Engineer: The target is a homing endonuclease LAGLIDADG domain-containing protein from Borreliaceae.

Target sequence: MLSINGVRLYSLKEFQNILEDSYNLSISKNTISKKSKILKCAIRVDNRPYLLEDFCTYFLMDFRRPKPITNSIKETIQLRIEQAKKIMNRKSTKHEIQIVSKPIGHIL

Starting minibinder sequence: SRKEAEDRLFSLLQRARAAKRIALKRPEDAKRIMESANRKVHEVMRIAYKRGLLSDRIMDLFDEIQEVKVEYLRANQ

Predicted complex (target, then binder):
Amino acid sequence: MLSINGVRLYSLKEFQNILEDSYNLSISKNTISKKSKILKCAIRVDNRPYLLEDFCTYFLMDFRRPKPITNSIKETIQLRIEQAKKIMNRKSTKHEIQIVSKPIGHIL
Amino acid sequence: SRKEAEDRLFSLLQRARAAKRIALKRPEDAKRIMESANRKVHEVMRIAYKRGLLSDRIMDLFDEIQEVKVEYLRANQ
Repeated sequence: MLSINGVRLYSLKEFQNILEDSYNLSISKNTISKKSKILKCAIRVDNRPYLLEDFCTYFLMDFRRPKPITNSIKETIQLRIEQAKKIMNRKSTKHEIQIVSKPIGHIL
Repeated sequence: SRKEAEDRLFSLLQRARAAKRIALKRPEDAKRIMESANRKVHEVMRIAYKRGLLSDRIMDLFDEIQEVKVEYLRANQ
């Protein structure tokens, strides 16, 4: 897990582990990668994809619902990414990268 | 129980609607209420899934809460 200015970012493998451990949803890292491209929900740091923890619920909804994710959910994802990037890019922060072992919950 | 999850999501939907209603007059209160409601919604969904309680109504309530969140975020520009 990376932490940039308090924004927690999970690698695809870490996101897989959260889905398995917290949501009892076993899906491959390749499937996570494919769905993240469809949902356009990855944030790239050093050209590697990361996901926010609160996106686990959107993967759960997509995987358990045969219909496409609603437009309101797609828009919520993009607004959340924009918010996260603004926080990550605030000047004067001294946070570079932190390793944190546990998720702490969801943010708006 | 499924009924408890549905009732809780409906209550959280009403809290989200309340936060949206006061957003212009009391933006910091609205922010706290919406952030708290969002955390609780995600926890309810996680628990409901792990216990095999998901239903069409639960999914619809979750979707409706997301619609309120979008409207709230748009209003805050």

Analyst: All structures and binding changes here are computed predictions, not measurements.

Engineer: If R to G at position 46 were the only difference from the starting binder, would binding remain the same?

Analyst: Yes, predicted binding is about the same, so the starting design remains the template, the best design so far. In helix 2, binder R46 rests against target S22 and Y23. Glycine only grazes target Y23 and L60, but binder K50 gains a hydrogen bond to the backbone of target S22, which may compensate.

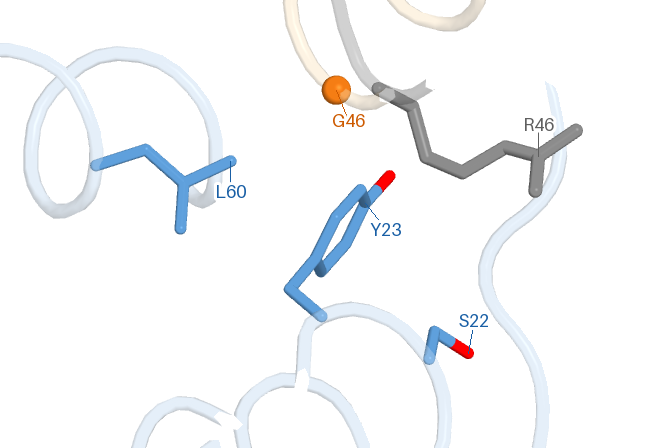
R to G at binder position 46, with the old side chain in gray, the new residue in orange and target S22, Y23 and L60 in blue. Only one of the repeated predictions is pictured each time, with dashes for its possible hydrogen bonds; the text goes by what most predictions agree on, which may be fewer bonds.

Engineer: Will the target be bound less tightly after M to I at position 34?

Analyst: No, about equally tightly in the prediction, and the template stays. Binder M34, in helix 2, lies against target L108. The isoleucine's placement is uncertain, so the contacts offer no explanation.

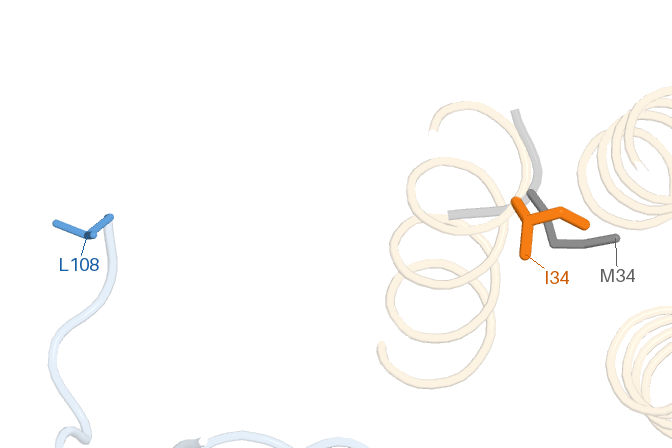
M to I at binder position 34, with target L108.

Engineer: Determine whether binding rises after Y to N at position 49.

Analyst: Yes, predicted binding rises sharply, and this becomes the template. In helix 2, the binder's tyrosine lies against target Y23, L60 and R64. Asparagine keeps the L60 contact and hydrogen bonds to R64 and the Y23 backbone. Elsewhere, binder H42 meets target Y58, binder L54 meets target L60, and binder D60 forms a salt bridge with target R65. Removing the bulky ring may let the binder settle closer.

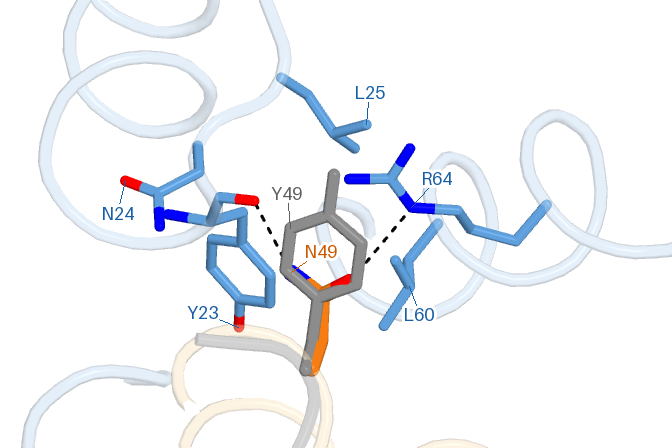
Y to N at binder position 49, with target Y23, L60 and R64.

Engineer: How does N to T at position 49 affect recognition of the target?

Analyst: Predicted recognition suffers badly, so the template keeps asparagine. Threonine touches target Y23 and L60 without the hydrogen bonds, and binder L54 loses contact with target R64. Threonine branches right beside the backbone, a shape that may fit poorly here.

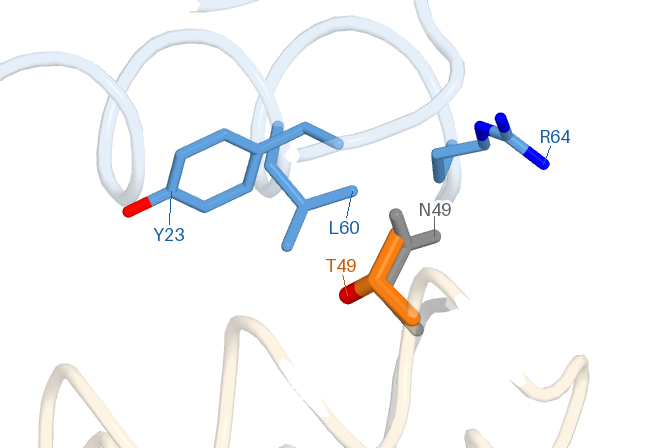
N to T at binder position 49, with target Y23, L60 and R64.

Engineer: Could M to Y at position 59 cost the binder some of its grip?

Analyst: No, the modelled grip tightens, and the edit joins the template. Both side chains reach from helix 3 to target M61 and R65, but a broad ring may cover the methionine and the arginine's carbon stalk better. Binder K69 also gains a hydrogen bond to target Y58.

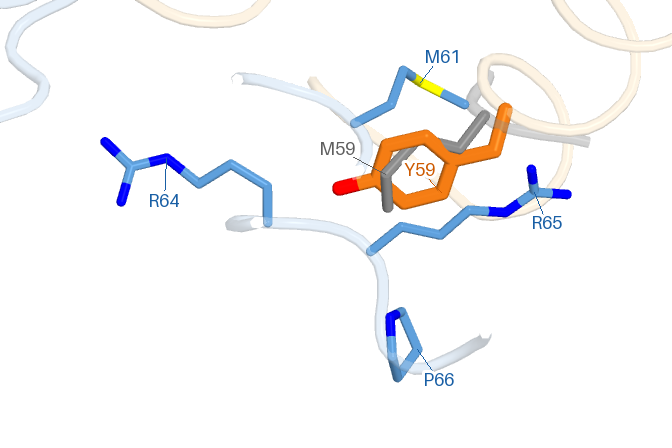
M to Y at binder position 59, with target M61 and R65.

Engineer: Characterise the binding outcome of N to F at position 49.

Analyst: Greatly impaired binding is predicted, and the edit is dropped. Phenylalanine touches target Y23, L25, L60 and R64, but its ring cannot make asparagine's hydrogen bonds. Binder Y59 picks up target P66, while binder D60 loses its salt bridge with target R65. As with the original tyrosine, bulk here seems to disturb the surrounding fit.

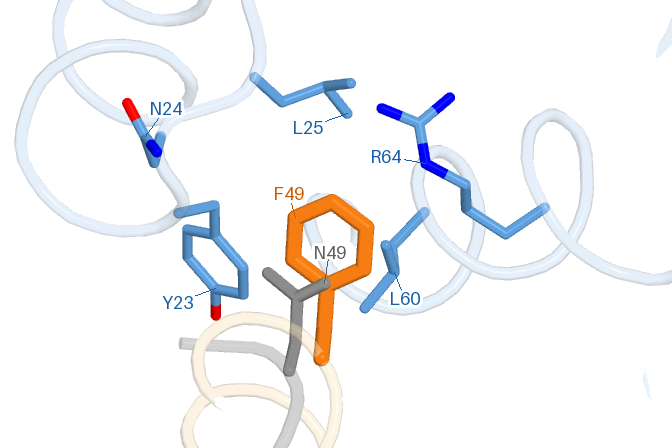
N to F at binder position 49, with target Y23, L25, L60 and R64.

Engineer: If R to V at position 46 were the only difference from the template, would binding remain the same?

Analyst: No, it is expected to decrease steeply, so arginine stays. Valine keeps target Y23 but loses S22, and binder H42 parts from target Y58. Since glycine is tolerated on the earlier template, valine's branched shape may matter more than the missing arginine, though the differing templates leave that uncertain.

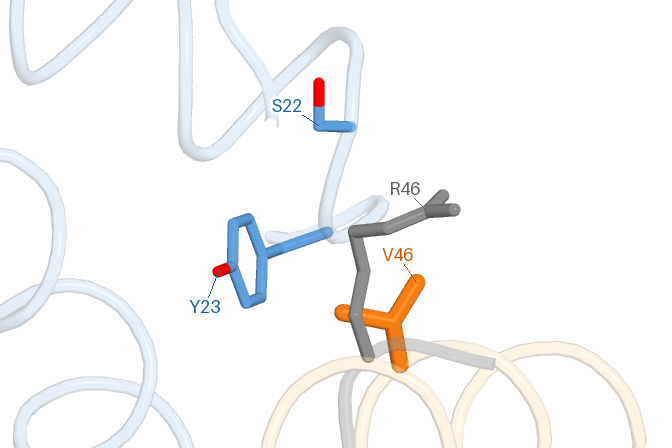
R to V at binder position 46, with target S22 and Y23.

Engineer: Will the target be bound less tightly after K to L at position 69?

Analyst: No, more tightly in the prediction, and leucine enters the template. In helix 3, binder K69 hydrogen bonds to target Y58 and leans on target T76, whereas leucine only brushes T76. The contacts do not explain the gain. Possibly leucine steadies the helix or avoids the cost of partly burying a charge.

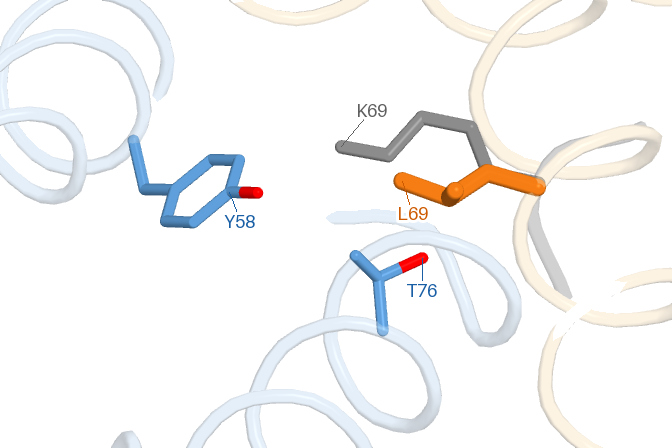
K to L at binder position 69, with target Y58 and T76.

Engineer: Determine whether binding rises after V to A at position 70.

Analyst: No, computed binding stays roughly flat, and the template keeps valine. This helix 3 valine touches target S72, E75 and T76, while alanine reaches only T76. Binder Q66 gains contact with target Y58 and a hydrogen bond from its own backbone to target T76, perhaps offsetting the loss.

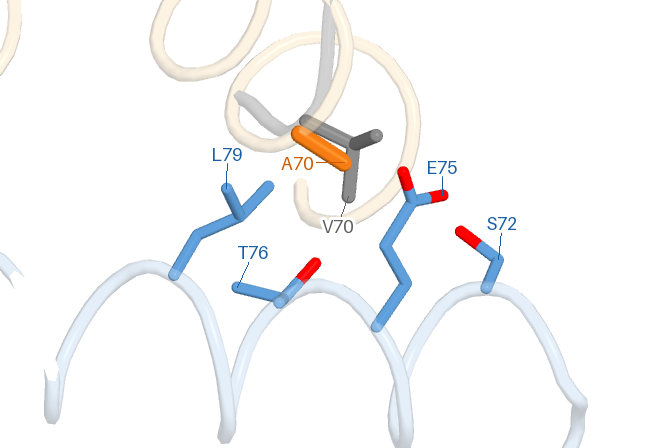
V to A at binder position 70, with target S72, E75 and T76.

Engineer: Help me understand what F to T at position 62 does to recognition.

Analyst: Modelled recognition suffers greatly, so phenylalanine stays. From helix 3, binder F62 nestles among target T57, Y58, M61 and I73. Threonine reaches only M61, and a new contact between binder Q66 and target Y58 does not make up for it. This largely hydrophobic patch probably needs a big nonpolar side chain.

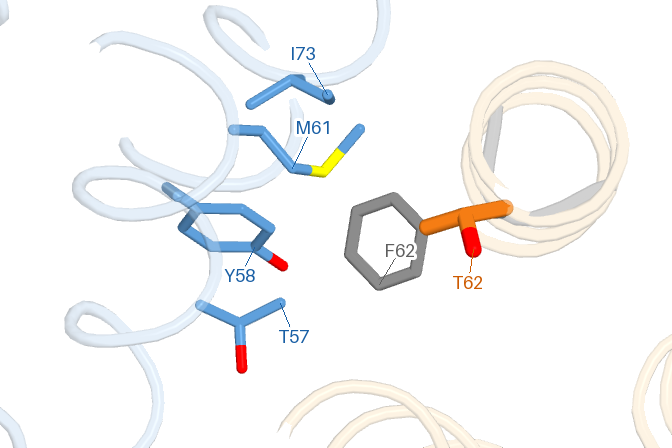
F to T at binder position 62, with target T57, Y58, M61 and I73.

Engineer: Could L to F at position 73 cost the binder some grip?

Analyst: Yes, the predicted grip loosens, and the template is unchanged. Either side chain extends from helix 3 to target L79, so the contacts alone give no reason. The larger, rigid ring may fit that surface less comfortably.

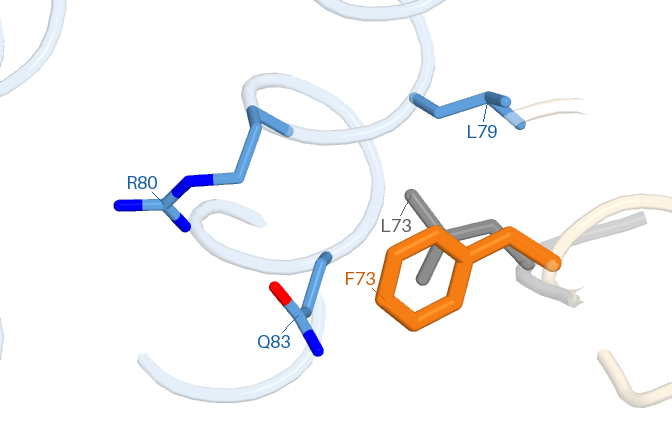
L to F at binder position 73, with target L79, R80 and Q83.

Engineer: Characterise the binding outcome of D to R at position 63.

Analyst: Severely impaired binding is predicted, so aspartate stays. Binder D63, in helix 3, forms a salt bridge with target R65. Arginine touches target I73 instead, and the backbone of binder Q66 gains a hydrogen bond to target T76. The likely problem is replacing an attraction to R65 with a like charge.

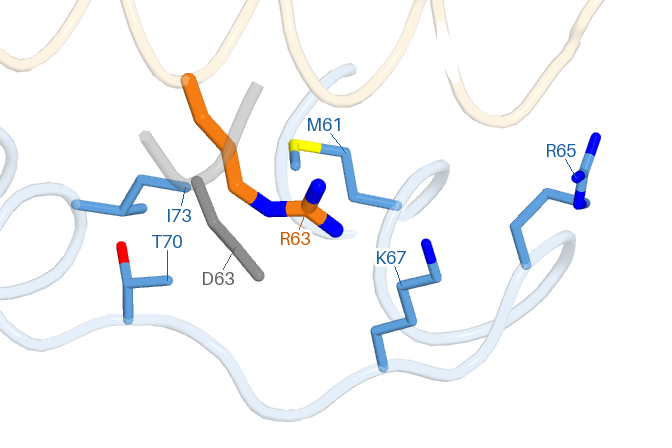
D to R at binder position 63, with target R65, K67, T70 and I73.

Engineer: If V to A at position 41 were the only difference from the template, would binding remain the same?

Analyst: No, it is predicted to increase, and alanine is carried forward. Neither residue at this helix 2 position touches the target consistently, and binder F62 even loses contact with target I73, so the contacts leave the gain unexplained. Alanine favors helices and might help the binder's own fold.

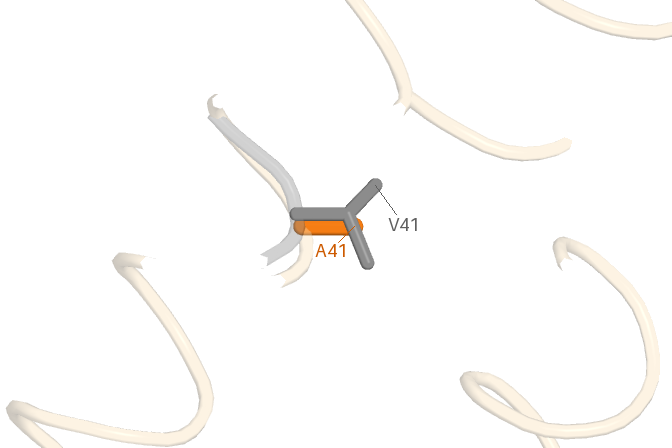
V to A at binder position 41, with no target residue close enough to draw.

Engineer: Will the target be bound less tightly after E to T at position 35?

Analyst: No, about equally tightly as modelled, so the template stands. In helix 2, glutamate skims target Q83, while threonine skims target L108. Binder D63 also stops nestling against target T70. Position 35 appears peripheral to the interface.

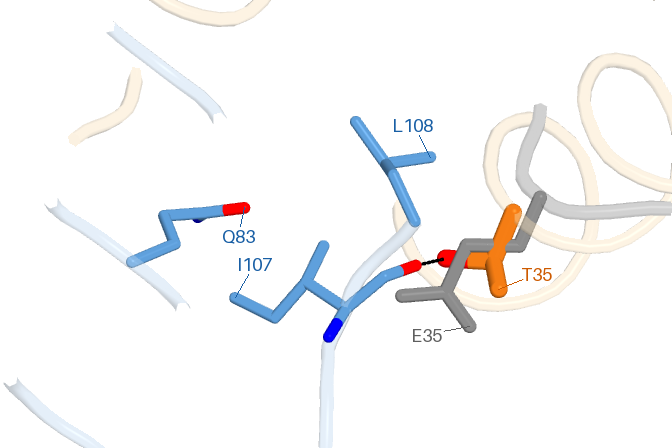
E to T at binder position 35, with target Q83, I107 and L108.

Engineer: Determine whether binding rises after L to Y at position 54.

Analyst: No, predicted binding falls sharply, and leucine stays. Binder L54 sits in the loop between helices 2 and 3, against target L60. Tyrosine meets target R65 instead, apparently a poor exchange for a hydrophobic pairing of leucines.

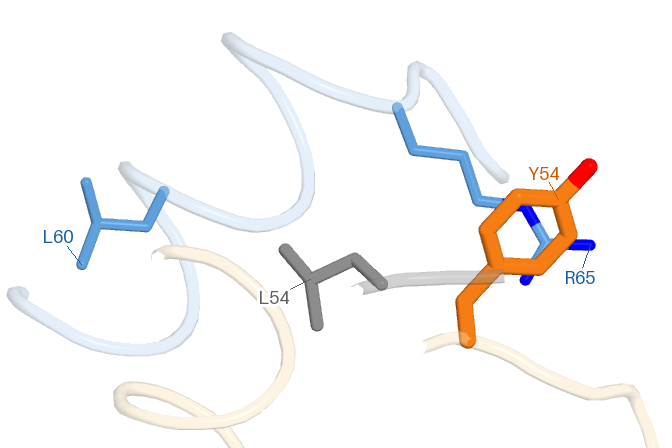
L to Y at binder position 54, with target L60 and R65.

Engineer: Could Y to I at position 59 cost the binder some of its hold?

Analyst: Yes, the computed hold loosens greatly, so the template keeps tyrosine. Isoleucine retains target R65 but loses M61. Binder D63 also loses its hydrogen bond and packing with target T70, although binder L54 gains target R64. Methionine and tyrosine both span target M61 and R65, suggesting that isoleucine lacks the reach.

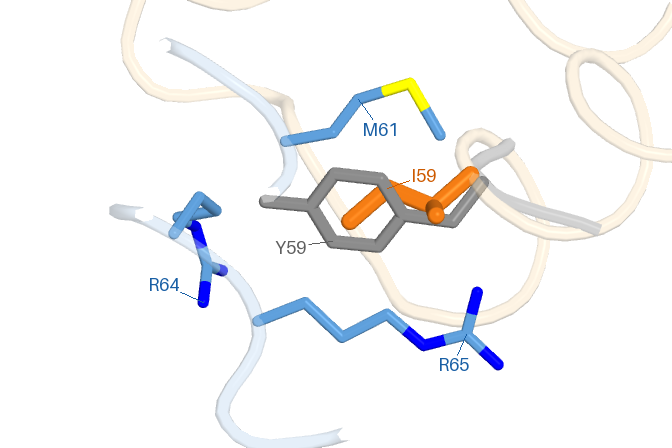
Y to I at binder position 59, with target M61, R64 and R65.

Engineer: What is the effect of N to G at position 49 on recognition?

Analyst: Predicted recognition looks essentially the same, and asparagine stays. Glycine makes only glancing contact with target Y23, L60 and R64, while binder K50 gains a hydrogen bond to the backbone of target D21. Asparagine's hydrogen bonds thus seem replaceable, and avoiding a ring or a branch beside the backbone may matter more.

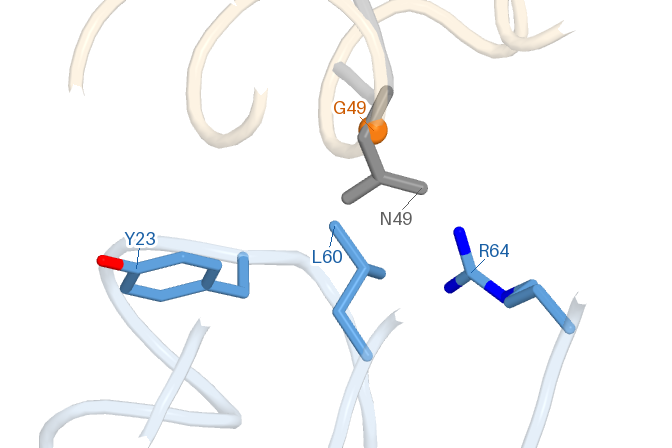
N to G at binder position 49, with target Y23, L60 and R64.

Engineer: Which design is best overall?

Analyst: The template carrying Y to N at position 49, M to Y at position 59, K to L at position 69 and V to A at position 41. It is predicted to bind far better than the start, with a confidently modelled interface.

Final sequence: SRKEAEDRLFSLLQRARAAKRIALKRPEDAKRIMESANRKAHEVMRIANKRGLLSDRIYDLFDEIQEVLVEYLRANQ

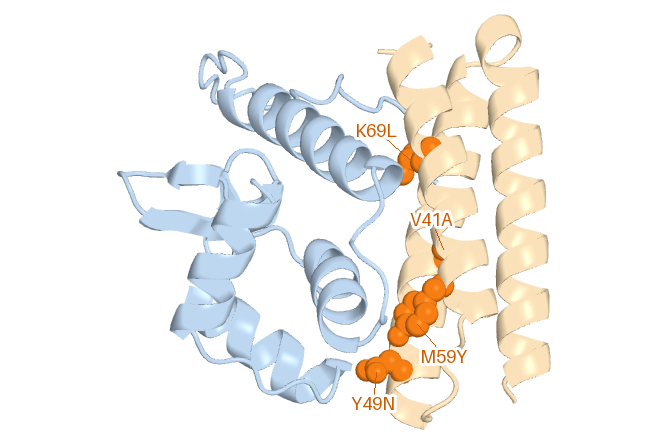
The final complex, with the target pale blue, the binder pale orange and side chains that differ from the start as orange spheres.

Engineer: What does this target want from a binder?

Analyst: The predictions favor a hydrophobic center with polar contacts around it. On the binder, that means a large nonpolar residue like F62 against target T57, Y58 and M61, tyrosine at 59 across target M61 and R65, and leucines at 54 and 73 against target L60 and L79 respectively. Negative charge suits target R65, which pairs with binder D60 and D63. Binder position 49 does best with asparagine or glycine, while leucine at 69 and alanine at 41 help for less clear reasons.

Binder H42, M45 and Q66 also line the patch around target T57 and Y58, binder K50 touches target S22, and binder R74 pairs with target E75, though no trial edits them. Binder positions 34, 35 and 70 tolerate the edits tried.

In the binder, the predictions argue against aromatic rings at 49, 54 and 73, positive charge at 63, and side chains that branch beside the backbone at 46, 49, 59 and 62.